# Side-chain edits in a minibinder for an acylphosphatase-like protein

The target is an acylphosphatase-like domain-containing protein from unclassified Candidatus Micrarchaeota.

Target sequence: MSEMVQTTVMVQGDVDSQKFKAACTNAARALALKGTINPLGQGSAKVVVRGRKDAITAFTAKLSGMGAETVNVLHTIPVNQAKQGYLNFTT

Starting minibinder: SNMSDKEKKDWLMKQLKKALKELSKKGKISEKESKEVIKNIGEFAKKNKFDADIFAEVIAEVPLPYGLATPEEMEKIKKKLKKMLN

The two are predicted to dock like this:
């Protein structure tokens, strides 16, 4: 059983499109991940995912196949240390 | 600002290290976790052109999950950082 964590990822590329947002949302929900995607402009977005560590690993591996040109994992924290909650994955 | 992009990145990394030191003093992050965050954000900074909006967002992500600042306080800090570095 994998640990529950929250991971923040920065992605760059064609990540402002509805195609990318939909693919990201679908992949996160298929992996039972909660969180959000926040477009930042200039081809950058911040993705926060919360769930099983093994699911997050699979999710980040999928990001390149969905059109992200770069993927940088910034921060992973155990869920019991995270103060902000997520009920769903939202855009 | 007269700061170069490298100088702005270096200054922001200094602010990150200060925030991580505060978290460590409060027992909210281990030294191992702190070093990993510094490494990850350093790698981001090496691979990406400086942009005040993006880098302010990246640096602010560290204290927020640990409750050092409310989301509202963090938005004010992000806005101030963006203004200062543009």
């Amino acid at each position: 059983m994998s640990e529950m964590v929250q991971t923040t990822v920065m992605v760059q590329g064609d990540v402002d499109s509805q195609k990318f947002k939909a693919a990201c949302t679908n992949a996160a929900r298929a992996l039972a991940l909660k969180g959000t995607i926040n477009p930042l402009g200039q081809g950058s977005a911040k993705v926060v995912v919360r769930g099983r560590k093994d699911a997050i690993t699979a999710f980040t591996a999928k990001l390149s196949g969905m059109g992200a040109e770069t993927v940088n994992v910034l921060h992973t924290i155990p869920v019991n240390q995270a103060k902000q909650g997520y009920l769903n994955f939202t855009t | 600002s007269n700061m170069s992009d490298k100088e702005k990145k270096d200054w922001l990394m200094k602010q990150l290290k200060k925030a991580l030191k505060e978290l460590s003093k409060k027992g909210k992050i281990s030294e191992k976790e702190s070093k990993e965050v510094i490494k990850n954000i350093g790698e981001f900074a090496k691979k990406n052109k400086f942009d005040a909006d993006i880098f302010a967002e990246v640096i602010a992500e560290v204290p927020l999950p640990y409750g050092l600042a409310t989301p509202e306080e963090m938005e004010k800090i992000k806005k101030k950082l963006k203004k200062m570095l543009n």

All structures and effects described here are computed, not measured, and real binding may differ.

## Mutant 1

Q: Is I41R predicted to be tolerated without loss of affinity?

A: No, predicted affinity falls sharply, and the starting design remains the reference. Ile41, in the binder's second helix, lightly touches the target's Leu74. With arginine, the complex cannot be modelled reliably. A long, charged side chain probably suits this greasy spot poorly.

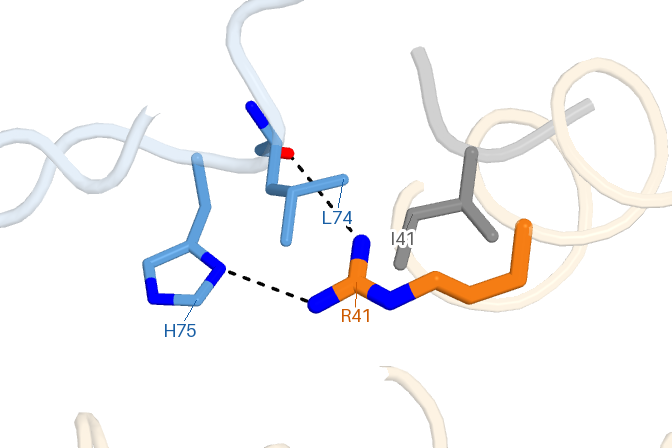
I41R near the target's Leu74 and His75, with the old side chain in gray, the new in orange and target residues in blue. Dashes in these pictures mark polar contacts in a single prediction; the discussion ignores those that don't recur across predictions.

## Mutant 2

Q: Is I54V expected to improve binding, or to be a liability?

A: Neither; it is predicted to be neutral and is not kept. Ile54, in the binder's third helix, rests against the target's Ser44. Valine, one carbon smaller, only grazes Ser44 and the target's Met10, so that carbon seems dispensable.

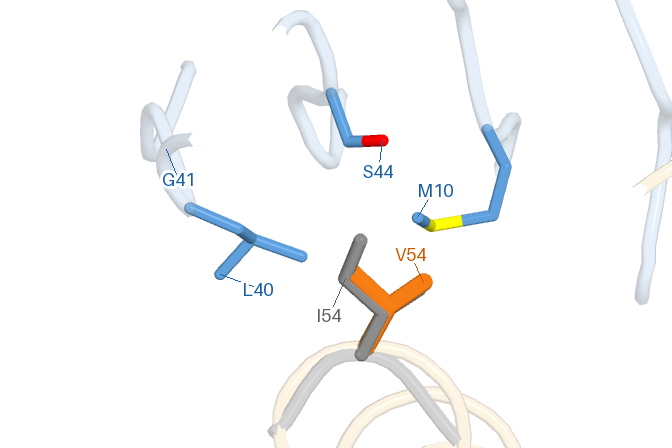
I54V with the target's Met10, Leu40, Gly41 and Ser44.

## Mutant 3

Q: What is the predicted binding outcome of P65Y?

A: No meaningful shift, so the reference stands. Pro65, in the binder's third helix, lies against the target's Ile77 and forms a backbone hydrogen bond with its Lys83. Tyrosine instead meets the target's His75 and makes a backbone hydrogen bond to Gln81. The binder's Asn48 gains contacts while its Val37 and Glu61 lose some, and these trades may cancel.

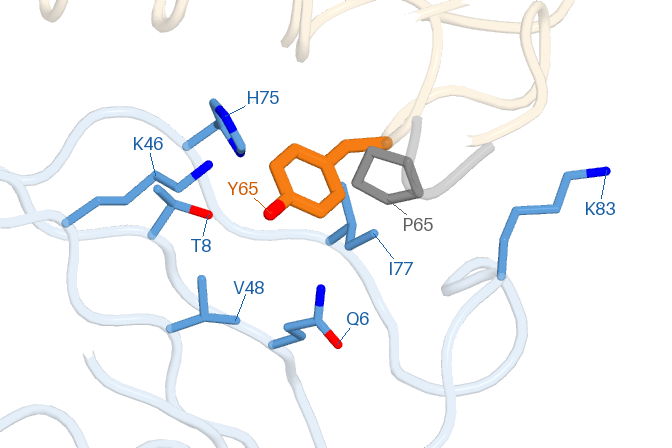
P65Y with target residues including His75, Ile77 and Lys83.

## Mutant 4

Q: Does Y66G preserve predicted affinity?

A: No, it drops, and the edit is discarded. The binder's Tyr66 covers the target's His75 and Ile77 and hydrogen-bonds to His75. Glycine merely brushes the target's Gln81, and the neighbouring backbone bond to Lys83 disappears. Losing the ring, and perhaps loosening the helix, would explain the cost.

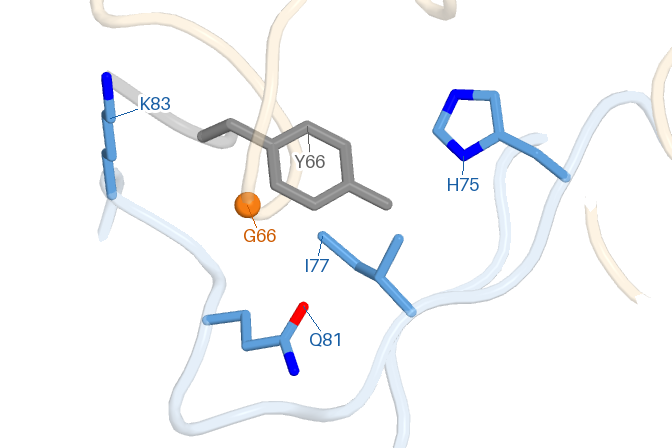
Y66G with the target's His75, Ile77, Gln81 and Lys83.

## Mutant 5

Q: Does E57D help or hinder modelled binding?

A: It hinders it and is dropped. Glu57, in the binder's third helix, lies along the target's Leu40 and Lys46 and forms a salt bridge with the lysine. The aspartate mutant has no dependable placement on the target. Its charge is unchanged, which suggests that reach matters.

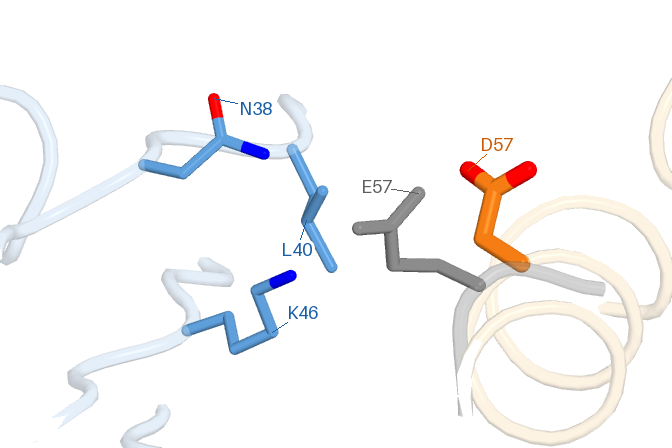
E57D with the target's Asn38, Leu40 and Lys46.

## Mutant 6

Q: What does I41L do to predicted binding?

A: It reduces it, so isoleucine stays. Both side chains just reach the target's Leu74, while contact with its His75 passes from the binder's Val37 to Pro65. This does not clearly explain the loss. Since arginine also fares badly, isoleucine's particular shape may matter here.

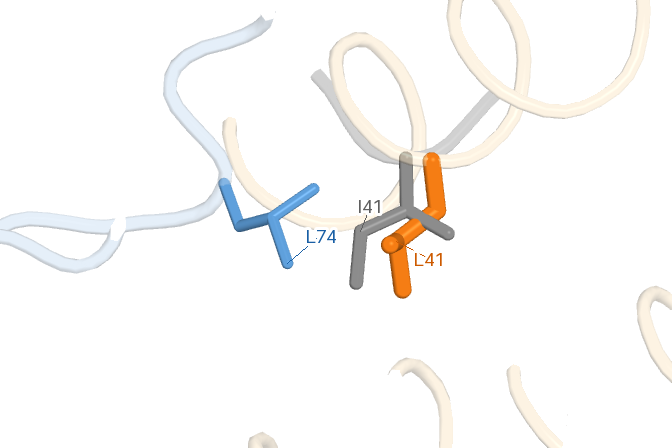
I41L beside the target's Leu74.

## Mutant 7

Q: Is E61D expected to be tolerated without loss of affinity?

A: Yes, predicted affinity even improves, and this mutant becomes the reference. Glu61, in the binder's third helix, leans on the target's Thr8 and Lys46, forming a salt bridge with the latter. Aspartate keeps the bridge and adds a hydrogen bond to the target's His75. The binder's Asn48 and Ile54 also pick up the target's Gln12 and Leu40, respectively, though Val37 leaves His75. The shorter acid seems better placed to serve two polar partners.

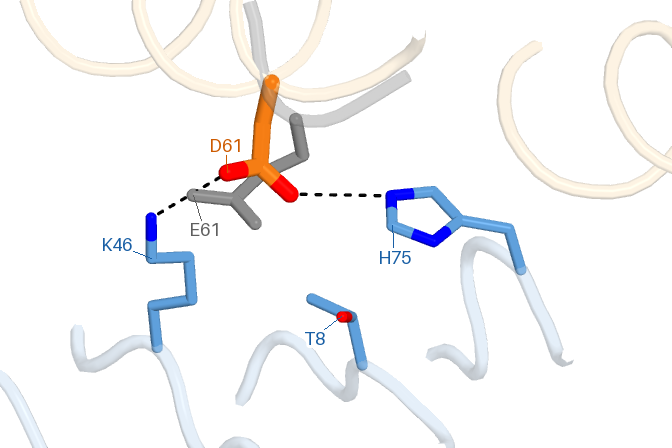
E61D with the target's Thr8, Lys46 and His75.

## Mutant 8

Q: Is E57D/L64Y a predicted asset or a liability?

A: A large liability, so neither edit is kept. The binder's Asp57 loses the salt bridge to the target's Lys46 and scarcely reaches its Leu40. Leu64, in the same helix, has no consistent target contact, and tyrosine there only skims the target's Gln81. E57D is already harmful alone in the starting design, but the tyrosine's share is unknown.

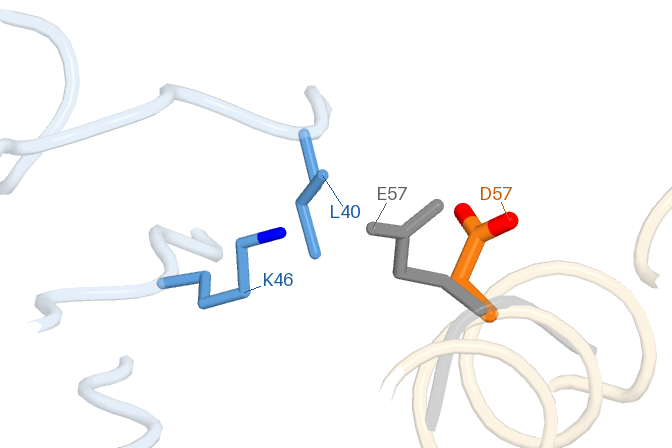
E57D with the target's Leu40 and Lys46.

## Mutant 9

Q: What is the modelled binding outcome of E43F?

A: A large reduction, leaving the reference unchanged. Position 43, in the binder's second helix, only grazes the target's Asn72 with either side chain. The binder's Asn48 gains hydrogen bonds, while Asp61 loses its bond to the target's His75. These changes hardly explain so large a drop, though a largely exposed aromatic ring may be unfavorable.

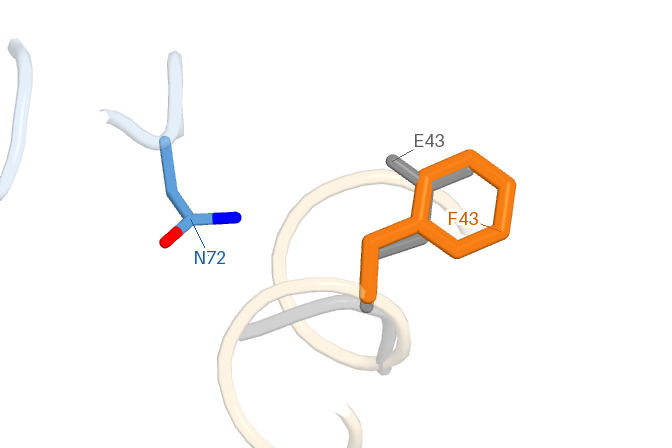
E43F beside the target's Asn72.

## Mutant 10

Q: Can the design take V58L without losing predicted affinity?

A: No, the predicted loss is large, and valine stays. Val58, in the binder's third helix, nestles against Met10 and Leu74 on the target's strands. Leucine leaves the binder's position uncertain. It is also hydrophobic, so its extra bulk or different branching is the likely problem.

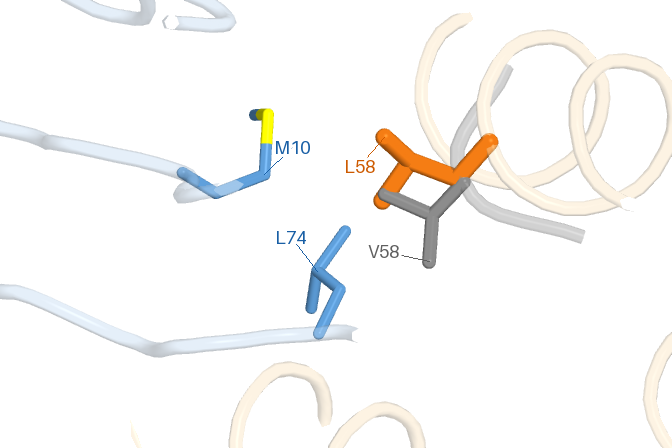
V58L with the target's Met10 and Leu74.

## Mutant 11

Q: Does F44N/I54S strengthen or weaken predicted binding?

A: It weakens it greatly and is discarded. Phe44, in the binder's second helix, covers the target's Met10, Asn72 and Leu74, while Ile54 meets the target's Leu40 and Ser44. With small polar residues at both sites, no reliable complex emerges. Lost hydrophobic packing is a plausible cause, but the blame cannot be divided.

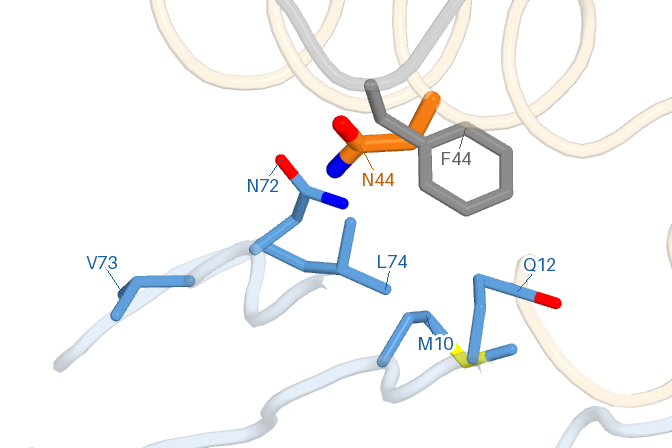
F44N with target residues including Met10, Asn72 and Leu74.

## Mutant 12

Q: How is binding expected to respond to E43K?

A: With no meaningful shift, so the reference stands. Lysine, like glutamate, makes only glancing contact with the target's Asn72, which gains a hydrogen bond from the binder's Asn48. Given the phenylalanine result, this position seems to favor a flexible polar side chain of either charge.

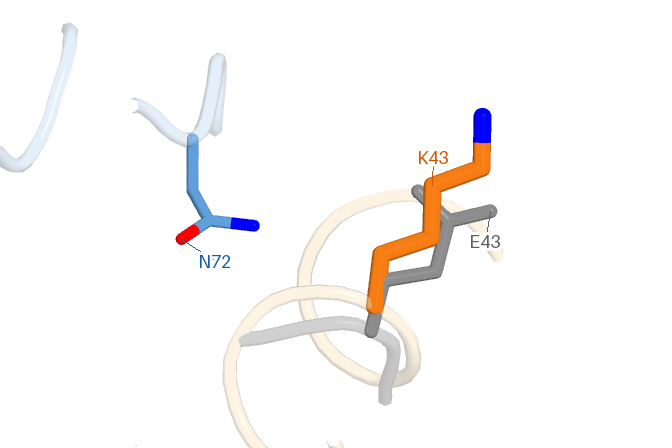
E43K beside the target's Asn72.

## Mutant 13

Q: Is D51N/P65A tolerated without loss of predicted affinity?

A: Yes, predicted affinity rises, and both edits enter the reference. In a binder loop, Asp51 only grazes the target's Gln42, whereas asparagine hydrogen-bonds to it. Ala65 trades proline's packing against the target's Ile77 for light touches on His75, Ile77, Gln81 and Ala82. The binder's Glu57 and Tyr66 gain packing, while Asn48 and Ile54 lose some. The hydrogen bond or a more relaxed helix could help, but neither edit is tested alone.

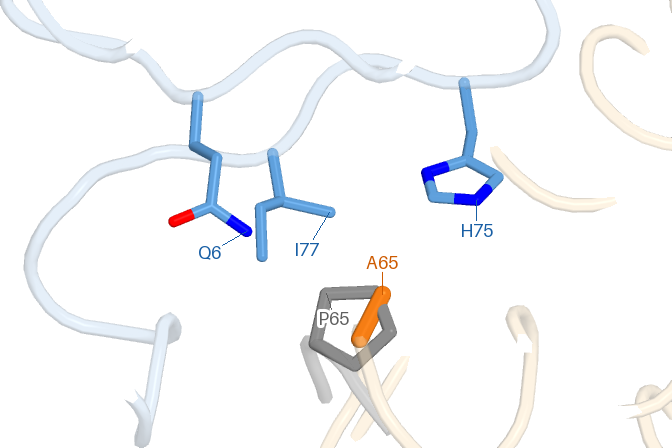
P65A with the target's Gln6, His75 and Ile77.

## Mutant 14

Q: Is F44W expected to improve binding, or to be a liability?

A: It improves predicted binding and gives the new reference. Tryptophan covers the same target residues as phenylalanine: Met10, Asn72 and Leu74. Around it, the binder's Ile41 settles against the target's Leu74, Asn48 regains Gln12, and Ile54 shifts from Ser44 to Leu40. The broader ring probably fills this patch more completely.

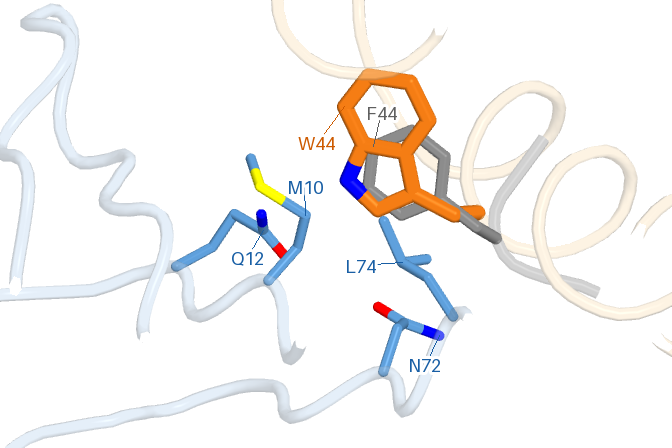
F44W with the target's Met10, Gln12, Asn72 and Leu74.

## Mutant 15

Q: What is the predicted binding outcome of E57A/L64M?

A: A reduction, so the pair is dropped. The binder's Glu57 now hydrogen-bonds to the target's Asn38, besides lying along Leu40 and pairing with Lys46. Alanine does none of this, and the binder's Asp61 loses a hydrogen bond to the target's Thr8. Methionine at 64, like leucine, just brushes the target's Gln84. E57A is the likelier cause, given the aspartate results, but it is not isolated.

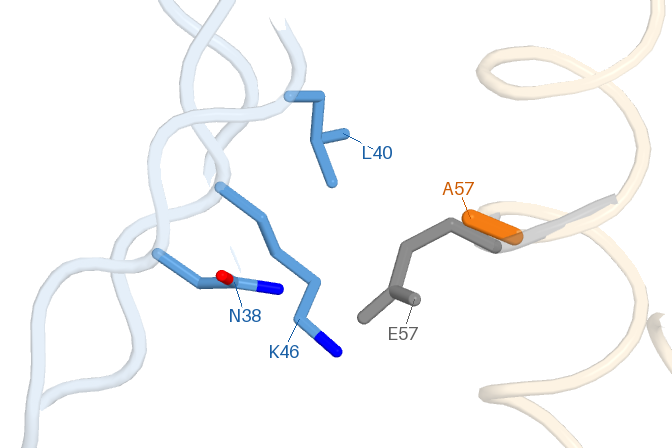
E57A with the target's Asn38, Leu40 and Lys46.

## Mutant 16

Q: Does predicted affinity hold up under N40I/P71L?

A: No, it falls steeply, and the reference stands. At position 40, in the binder's second helix, isoleucine keeps asparagine's contact with the target's Leu74. In the fourth helix, Leu71 presses more closely on the target's Gln84 than proline does. The binder's Lys28 loses a backbone hydrogen bond to the target's Gln81, and Asn48 leaves Gln12. These contacts do not reveal which edit is responsible.

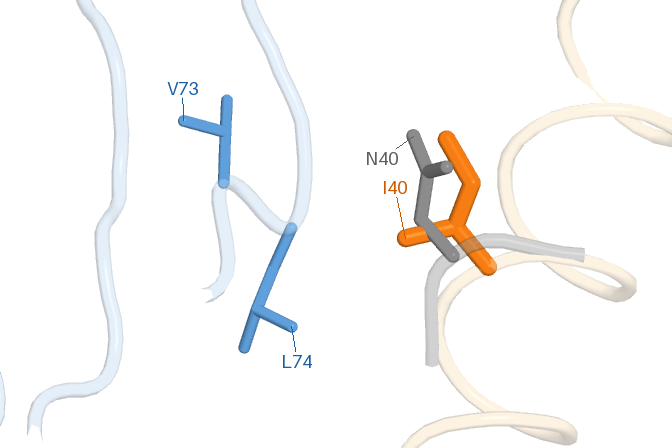
N40I with the target's Val73 and Leu74.

## Mutant 17

Q: Is V58Q/P71A a gain or a liability for modelled binding?

A: A large liability, and it is not kept. The binder's Gln58 still meets the target's Met10 and Leu74, but Trp44 loses both and Ile41 loses Leu74. Ala71 gives up proline's faint contact with the target's Gln84. A longer side chain at 58 may crowd the hydrophobic cluster, consistent with the leucine result, although P71A could contribute.

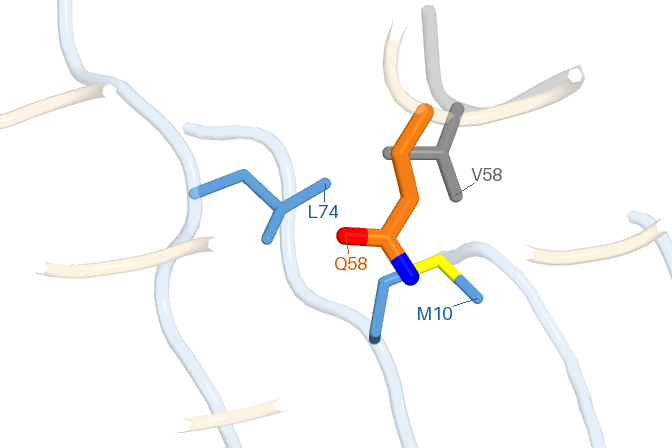
V58Q with the target's Met10 and Leu74.

## Mutant 18

Q: What is the expected effect of N40A on binding?

A: No meaningful shift, so the reference is retained. Alanine rests against the target's Leu74 just as asparagine does, suggesting that the binder's amide group contributes little here.

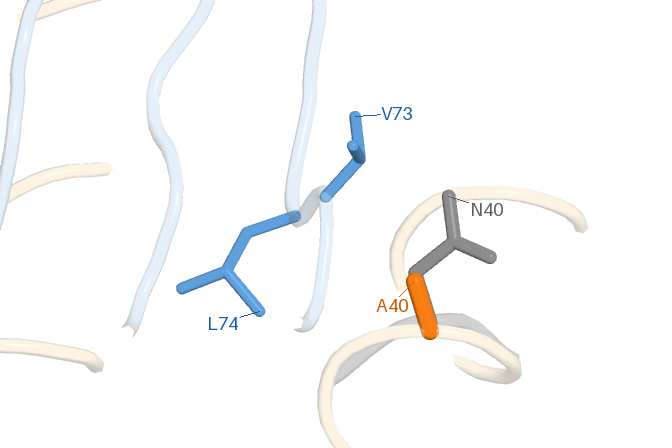
N40A with the target's Val73 and Leu74.

## What this target wants from a binder

The best design is mutant 14, which carries F44W/D51N/E61D/P65A. It is predicted to bind far better than the starting design, with a confidently modelled interface.

Final sequence: SNMSDKEKKDWLMKQLKKALKELSKKGKISEKESKEVIKNIGEWAKKNKFNADIFAEVIADVPLAYGLATPEEMEKIKKKLKKMLN

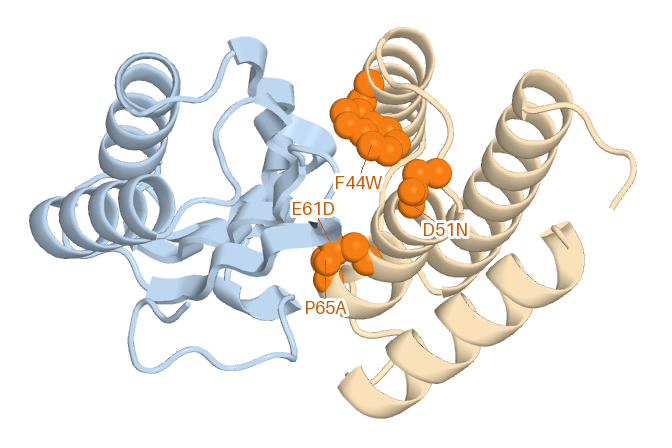
The final complex, with the target in pale blue, the binder in pale orange and side chains that differ from the start as orange spheres.

The predictions favor a closely fitted hydrophobic cluster over the target's Met10 and Leu74. On the binder, that means a large aromatic at 44, preferably tryptophan, a compact valine at 58 and isoleucine at 41. Nearby, position 54 accepts isoleucine or valine, and position 40 accepts asparagine or alanine.

They also favor two acids of different lengths around the target's Lys46. The binder's long Glu57 reaches the target's Asn38 and Leu40 as well, while its short Asp61 hydrogen-bonds to Thr8 and His75. At the edges, the binder's Tyr66 covers the target's Ile77, and Asn51, which bonds to the target's Gln42, is favored as a pair with Ala65.

The changes to avoid, by these predictions, are shortening Glu57, enlarging Val58, putting arginine or leucine at 41, stripping the ring from 66, placing phenylalanine at 43, and making 44 and 54 both small and polar.